Scientist: The surface this nanobody covers is mostly helix, with a short stretch of strand and a loop carrying leucine, glutamine and glutamate. It belongs to a protein kinase domain-containing protein from Pentapetalae.

The target sequence is: MDTYSFGVVLIELVTGKEAVYKQDGEEVLLAEAVFSAMEGGNVEAKLGCLIEPNLQAKNKMEFALCIIKLSLACLLQEPESRPSMAEVVSSLLKIQLDVQRSEPFFWNGFV

The starting nanobody is: QVQLQESGGGLVQAGGSLRLSCAASGRTFSIAAMGWYRQAPGKERELVATILTPELTTYADSVRGRFTIARDNAKNTVYLQMNSLNPEDTAVYYCNAIRFASRRRDDYDYWGQGTQVTVSS

In silico complex, binder last:
Amino acid sequence: MDTYSFGVVLIELVTGKEAVYKQDGEEVLLAEAVFSAMEGGNVEAKLGCLIEPNLQAKNKMEFALCIIKLSLACLLQEPESRPSMAEVVSSLLKIQLDVQRSEPFFWNGFV
Amino acid sequence: QVQLQESGGGLVQAGGSLRLSCAASGRTFSIAAMGWYRQAPGKERELVATILTPELTTYADSVRGRFTIARDNAKNTVYLQMNSLNPEDTAVYYCNAIRFASRRRDDYDYWGQGTQVTVSS
């Protein structure tokens, strides 16, 4: 699996939408819609229309935003601009570790 | 449409440093990915560094550890700090916006005029 294909998996998983979909008869590139929603203020509210409802709980929204940013980097047009799969794995492990450190009582009751 | 202007090039001795700037106008680029490229005489243009967010940067192997890309959204400017320069870094340096991959080819590539960097031994 190459970096681009993994980025598609990530952004579709977090949003529950296809990478290319139709809205009002026009094709929409999901990456552009998500990136546009991250502009300006109210990023969490704007992304609330795009992110799967199950991921919008307060303790999961920061995780979803980190995954979204990683997916956008994977979806850049130029292959050399994308992170390598080694960098993608490293980023995912860091995100997982940050979540565990931030929510120890939520996940385990005691850490 | 985005218009880009590079500056900060010049002549420098090996081991020296330069800081390049790329000012963007037109569409704001506060969240858009930006890249620095270079082209030496007789060679193809190559990617040097990219930035999507301060945490998501990439570098060509030949410059990793010596160059640092940064952006200042308040000034609509992207920078390339170049340290420990060697003669192989001699090239015209360009900045450009990096788009998301799509099936549609509606966007067109825009290149600035570039800024010459010359590193003497």
């Amino acid at each position: 699996m190459d970096t681009y294909s993994f980025g598609v998996v990530l952004i579709e998983l977090v949003t529950g939408k296809e990478a290319v979909y139709k809205q009002d008869g026009e094709e929409v590139l999901l990456a552009e819609a998500v990136f546009s929603a991250m502009e300006g203020g109210n990023v969490e509210a704007k992304l609330g229309c795009l992110i799967e409802p199950n991921l919008q709980a307060k303790n999961k929204m920061e995780f979803a935003l980190c995954i979204i940013k990683l997916s956008l980097a994977c979806l850049l047009q130029e292959p050399e601009s994308r992170p390598s799969m080694a960098e993608v794995v490293s980023s995912l492990l860091k995100i997982q570790l940050d979540v565990q450190r931030s929510e120890p009582f939520f996940w385990n009751g005691f850490v | 449409q985005v218009q880009l202007q590079e500056s900060g090039g010049g002549l420098v001795q090996a081991g020296g440093s330069l800081r390049l700037s790329c000012a963007a106008s037109g569409r704001t680029f506060s969240i858009a990915a930006m890249g620095w490229y270079r082209q030496a005489p007789g060679k193809e243009r190559e990617l040097v560094a990219t930035i999507l967010t301060p945490e998501l940067t990439t570098y060509a192997d030949s410059v990793r550890g010596r160059f640092t890309i940064a952006r200042d959204n308040a000034k609509n400017t992207v920078y390339l700090q170049m340290n420990s320069l060697n003669p192989e870094d001699t090239a015209v340096y360009y900045c450009n916006a990096i788009r998301f991959a799509s099936r549609r080819r509606d966007d067109y590539d825009y290149w600035g005029q570039g800024t010459q960097v010359t590193v003497s031994s």

Colleague: Every effect on binding here comes from a computed assessment of a modelled structure, not from an experiment. Numbering runs sequentially along each chain, without an antibody scheme. Each candidate is compared with the baseline, the best design so far.

Scientist: In the binder's CDR1, I31 just grazes target F35. If I introduce I31->D, does predicted binding go down?

Colleague: Yes, it drops, so I31 stays. The candidate has no reliable pose, and such a marginal original contact does little to explain the loss.

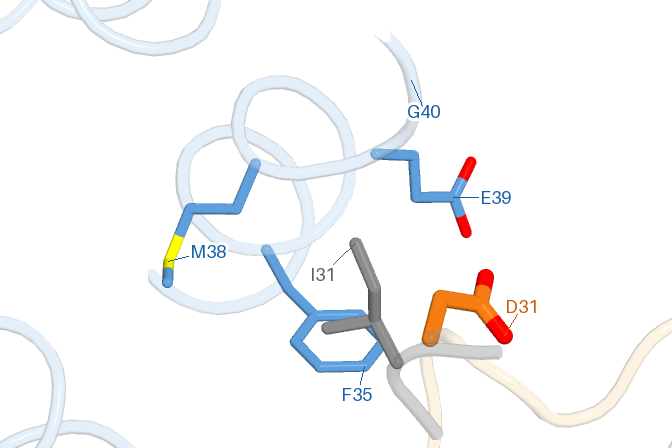
I31->D is laid onto the earlier pose near target F35, M38, E39 and G40, with the old side chain gray, the new one orange and target residues blue. Only one of the repeated predictions is pictured each time, with dashes for its possible hydrogen bonds; only those that persist from model to model count as bonds in the text.

Scientist: Nearby, binder A33 rests against target L76. Does A33->G make the modelled association less stable?

Colleague: Yes, it becomes less stable, and we keep alanine. No dependable pose emerges. Glycine removes the methyl group that meets L76 and loosens the backbone, either of which could matter.

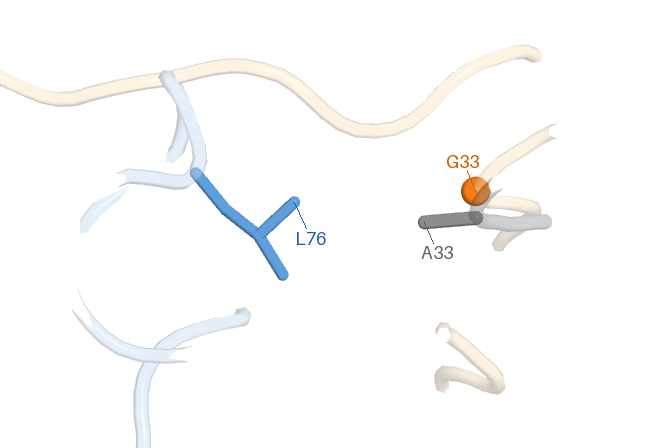
A33->G is laid onto the earlier pose beside target L76.

Scientist: I98 in the binder's CDR3 also leans on target L76. Is I98->S a predicted improvement?

Colleague: No, it is neither better nor worse, and the baseline stands. Serine hardly reaches L76, which suggests that isoleucine's hydrophobic bulk contributes little here.

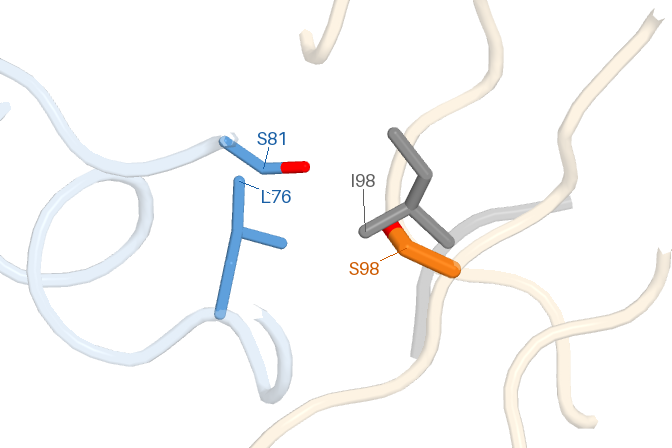
I98->S is shown with target L76 and S81.

Scientist: In CDR2, binder L56 lies against target K69. Does L56->R improve predicted recognition?

Colleague: Yes, recognition improves, and R56 enters the baseline. Arginine lies against target A73 and P83 instead. Its long chain probably reaches that patch while leaving the charged tip exposed to water.

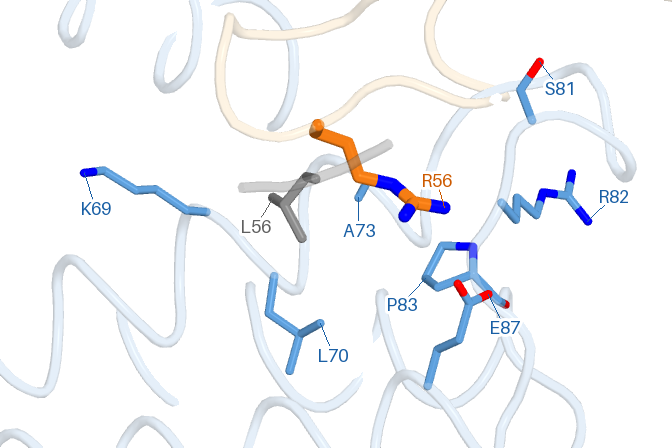
L56->R is shown with target K69, L70, A73 and P83.

Scientist: Binder S102 in CDR3 contacts target L29. If I introduce S102->D, is binding expected to fall?

Colleague: Yes, sharply, so this candidate is set aside. It has no trustworthy pose. A new charge beside a leucine may be costly in this version of the loop, but that is a guess.

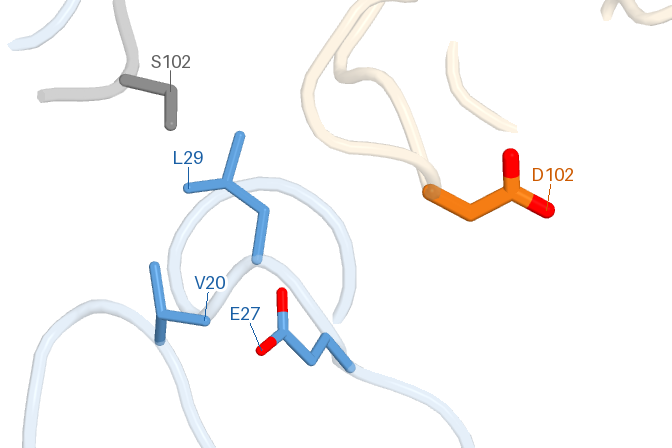
S102->D is laid onto the earlier pose near target V20, E27 and L29.

Scientist: Binder R56 meets target A73 and P83, and binder F100 nestles among target A31, E32, F35, L72, L75 and L76. Binder A101 touches target Y4 and Q77 and shares a backbone hydrogen bond with L75. Does R56->L/F100->L/A101->G destabilize the modelled complex?

Colleague: Yes, it is less stable, and none of these edits is kept. The pose is uncertain. Shrinking F100 and A101 plausibly sacrifices packing, but the candidate also undoes the helpful arginine edit, so the blame cannot be assigned.

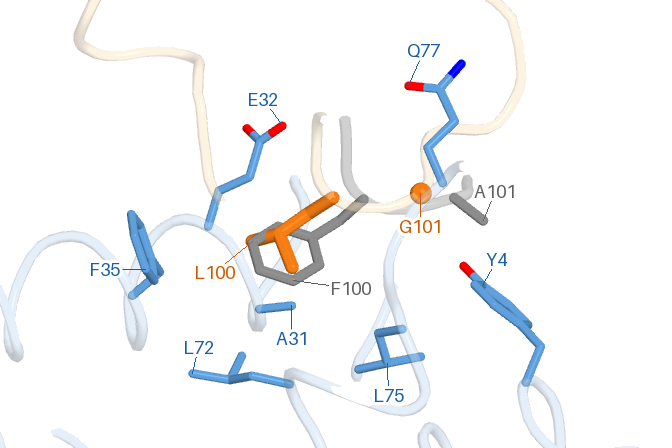
F100->L/A101->G is shown with target Y4, A31, E32, F35, L72, L75 and Q77.

Scientist: Next is F29->S/R56->E/D109->S. Binder F29 in CDR1 has no lasting target contact, and R56 sits on target A73 and P83. Binder D109 in CDR3 hydrogen-bonds to target Q77, near the like charge of E78. Is this a predicted improvement?

Colleague: No, it comes out about even, leaving the baseline unchanged. S29 remains unengaged, E56 lies along target K69, L70 and A73, and S109 skims target E78. Position 56 may accept either charge, though the edits could be offsetting one another.

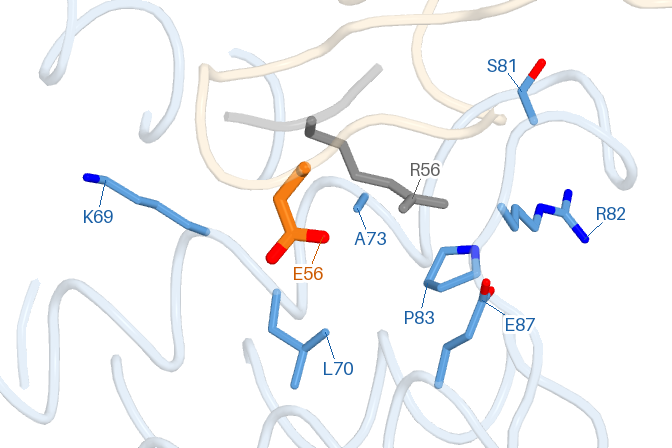
R56->E is shown with target K69, L70, A73 and P83.

Scientist: Binder T58 in CDR2 only brushes target S81. Does T58->K give better modelled recognition?

Colleague: Yes, and K58 is carried forward. Lysine lies against target E80 and S81 and hydrogen-bonds to the backbone of E80 and R82. Its length probably brings the amine to carbonyl oxygens that threonine cannot reach. Binder R56 also gains contact with target L70 and a hydrogen bond to S91.

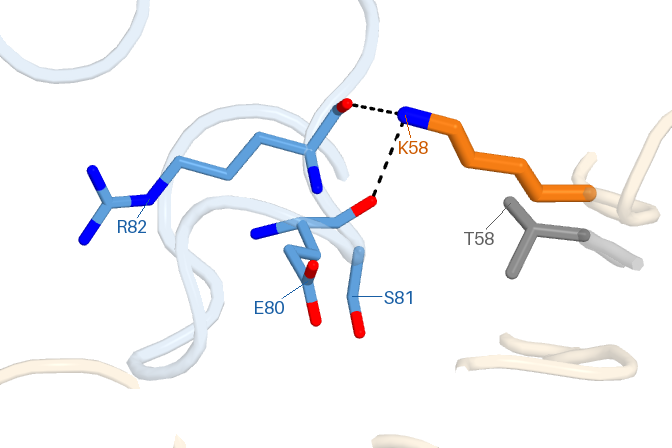
T58->K is shown with target E80, S81 and R82.

Scientist: Back at binder I31, with its faint contact to target F35, does I31->M lower predicted binding?

Colleague: Yes, it drops, and isoleucine remains. Methionine is no more engaged with F35. Binder R104 gains contact with target E27 while binder R56 loses target L70, but these distant changes offer no clear explanation.

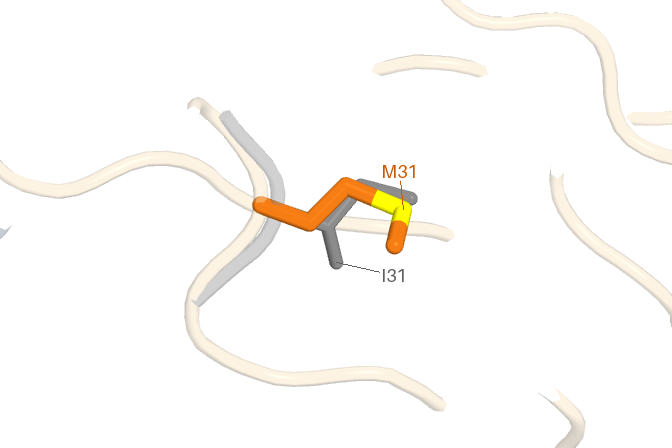
I31->M is shown with no target residue close enough to draw.

Scientist: Binder I98 now touches target L76 and E78. Does I98->E make the modelled association less stable?

Colleague: No, it becomes more stable, and E98 joins the baseline. Glutamate fits against target L76, Q77 and E78, hydrogen-bonding to the backbone of the latter two and to S81. Binder D109 also settles against target E78. The carboxylate probably accepts bonds from backbone amides beyond serine's reach, outweighing the nearby negative charge.

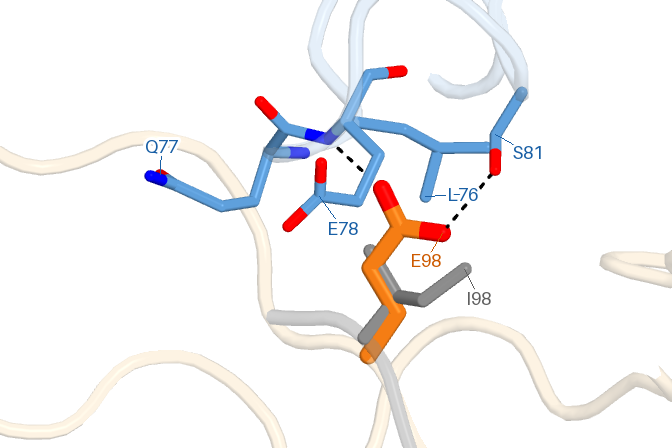
I98->E is shown with target L76, Q77, E78 and S81.

Scientist: Binder R56 now contacts target L70 and A73 and hydrogen-bonds to S91. In CDR3, S102 grazes target L29 and Q77, and R103 has no consistent partner. Is R56->Y/S102->D/R103->K a predicted improvement?

Colleague: Yes, a large one, and all three edits are kept. Y56 covers target A73 and P83 and hydrogen-bonds to the S81 backbone. D102 meets target L29, and K103 meets target Y4. Binder T50, R104 and D107 gain contacts with target S81, V20 and Q77, respectively.

Tyrosine's ring plausibly suits the small nonpolar patch, but no edit can take the credit alone. S102->D by itself fares much worse on an earlier baseline, so its effect may depend on its neighbours.

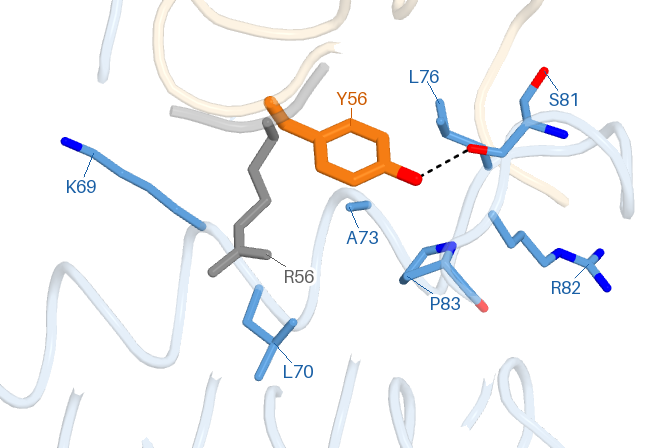
R56->Y is shown with target A73, L76, S81 and P83.

Scientist: Binder A101 touches target Y4 and pairs with the L75 backbone. Does A101->T improve computed recognition?

Colleague: No, recognition worsens, so alanine stays. Threonine keeps those contacts and adds target Q77 and a backbone hydrogen bond to Y4, while binder D102 gains contacts too. However, binder Y108 and D109 lose hydrogen bonds to Q77, R104 loses packing against target E27, and K103 approaches the like charge of target R82. That rearrangement may cost more than it gains.

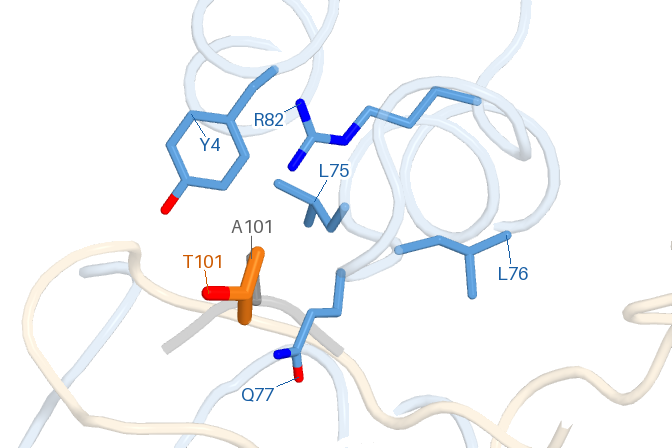
A101->T is shown with target Y4, L75, L76, Q77 and R82.

Scientist: Binder D107 in CDR3 rests on target Q77. If I introduce D107->E, does predicted binding go down?

Colleague: No, it holds steady, and the baseline keeps D107. Glutamate meets Q77 with the same charge, so the extra length apparently adds nothing.

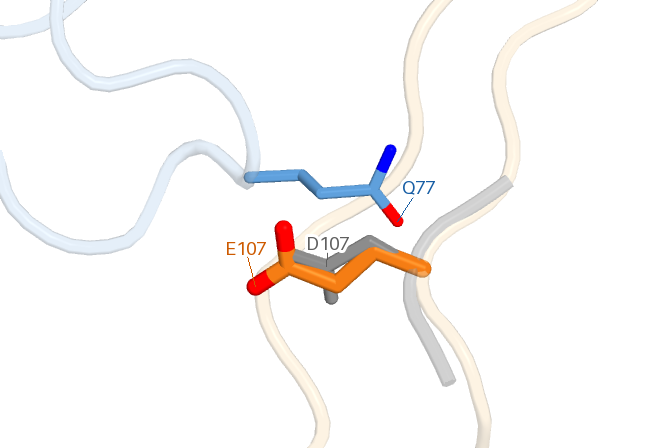
D107->E is shown beside target Q77.

Scientist: Returning to binder A101, against target Y4 and bonded to the L75 backbone, does A101->I destabilize the modelled association?

Colleague: No, stability is about the same, and A101 remains. Isoleucine preserves both interactions and also touches target L76 and Q77. There seems to be room for a branched side chain, so size alone does not explain threonine's result.

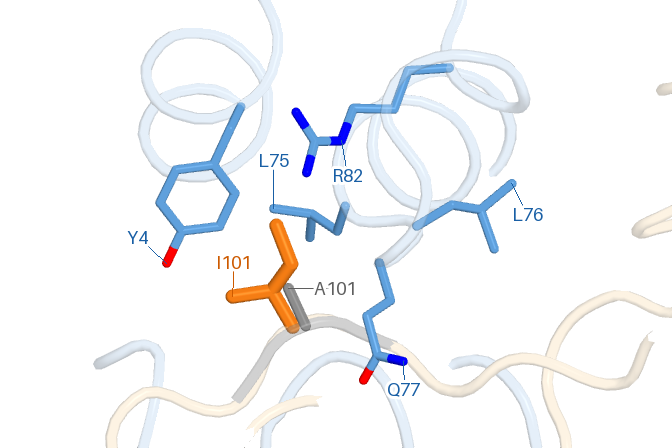
A101->I is shown with target Y4, L75, L76, Q77 and R82.

Scientist: Binder A32 in CDR1 skims target F35 and L76, and L52 in CDR2 presses against target F35, L72 and A73. Binder R104 contacts target V20 and forms a salt bridge with E27. Is A32->G/L52->V/R104->S a predicted improvement?

Colleague: No, it is a regression, and the baseline stands. G32 keeps its light contacts, V52 meets target A73 and L76 but gives up F35 and L72, and S104 has no steady partner. Binder Y56 gains packing but loses its hydrogen bond, while binder L47 and T50 lose target E80 and S81. Lost hydrophobic contact and the missing salt bridge are both plausible causes.

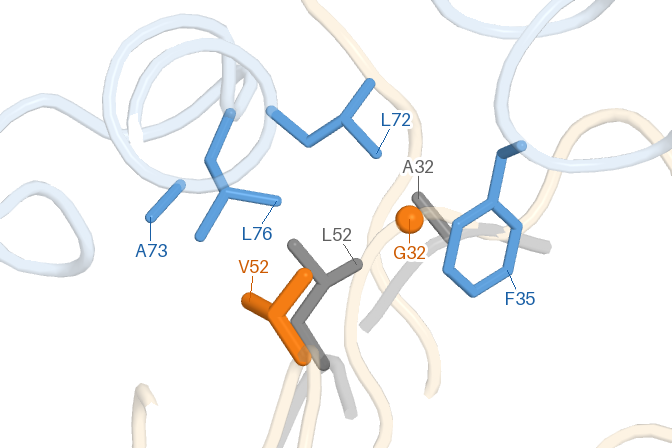
A32->G/L52->V is shown with target F35, L72, A73 and L76.

Scientist: Binder E55 in CDR2 lies against target K69 in a salt bridge. Does E55->R improve predicted recognition?

Colleague: No, it worsens greatly, so E55 is retained. Arginine finds no lasting contact and the pose shifts. Binder Y56 loses its bond to target S81, and binder D107 and Y108 lose interactions with target Q77. Replacing attraction to K69 with a like charge probably unsettles the wider interface.

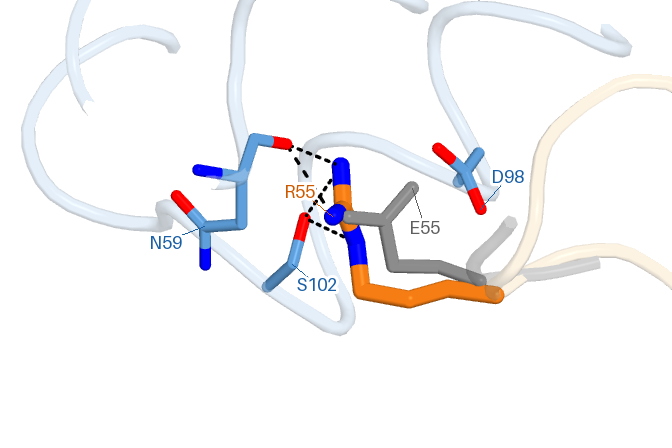
E55->R is shown with the old binder laid onto the new pose, near target N59, D98 and S102.

Scientist: Take binder D107 again, resting on target Q77. With D107->S, is binding expected to drop?

Colleague: No, it holds steady, and the baseline is unchanged. Serine still meets Q77, suggesting that this contact needs no charge. Binder Y56 trades target P83 and its S81 bond for K69 and L70, and binder T50 loses S81, with little net effect.

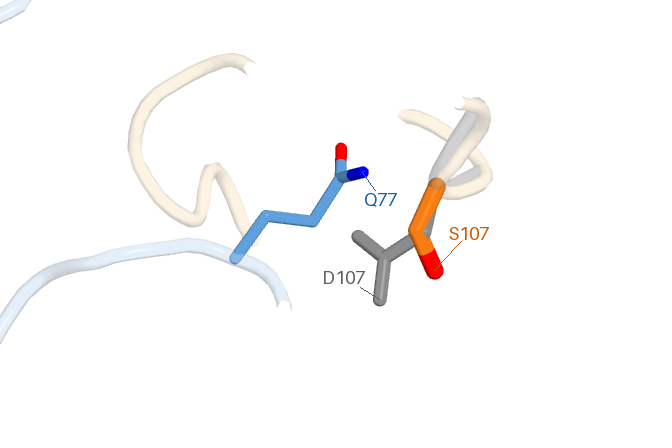
D107->S is shown beside target Q77.

Scientist: Binder A101 still has its contact with target Y4 and its backbone bond to L75. Does A101->P make the modelled association less stable?

Colleague: Yes, far less stable, and the edit is dropped. Proline touches target Y4, L76 and Q77, but it has no amide hydrogen to donate, and the L75 bond disappears. Binder R99 and Y108 also lose backbone bonds to Q77. Broken backbone pairing likely outweighs the gains, which include a bond from binder Y37 to target S81.

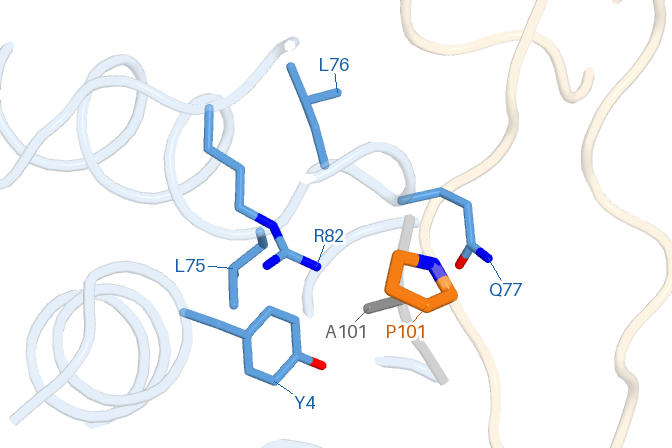
A101->P is shown with target Y4, L75, L76, Q77 and R82.

Scientist: Which design comes out best overall?

Colleague: The one carrying L56->Y/T58->K/I98->E/S102->D/R103->K, which is predicted to bind far better than the start and has a confidently modelled interface.

Its sequence is: QVQLQESGGGLVQAGGSLRLSCAASGRTFSIAAMGWYRQAPGKERELVATILTPEYTKYADSVRGRFTIARDNAKNTVYLQMNSLNPEDTAVYYCNAERFADKRRDDYDYWGQGTQVTVSS

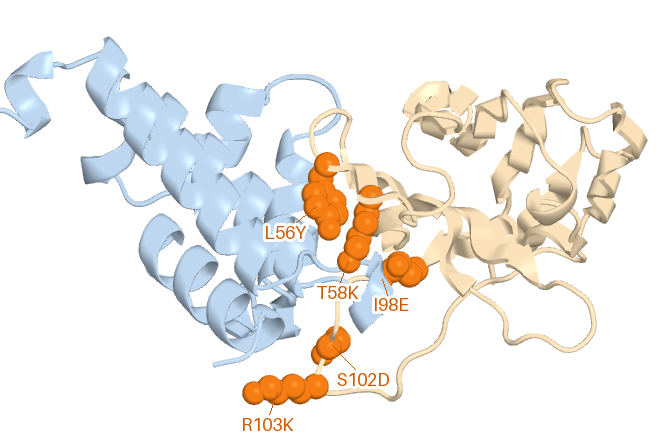
The whole final complex is shown with the target pale blue, the binder pale orange and side chains that differ from the start as orange spheres.

Scientist: So what does this target want from a binder?

Colleague: The predictions favor a hydrophobic centre, with binder A33, L52 and F100 covering the patch around target F35, L72 and L76, although L52 and F100 are only changed alongside other edits. Around it they favor long polar side chains that reach the target's backbone: glutamate at binder position 98 and lysine at 58. Tyrosine at 56, over target A73 and P83, is favored in combination with binder D102 and K103.

They also favor keeping binder E55 opposite target K69, probably binder R104 opposite target E27, and the backbone pairing of binder R99 and A101 with target Q77 and L75. Position 101 accepts alanine or isoleucine, and 107 accepts aspartate, glutamate or serine. The predictions weigh most heavily against arginine at 55, proline at 101 and aspartate at 102 alone in the earlier loop, and also against threonine at 101, glycine at 33, and aspartate or methionine at 31.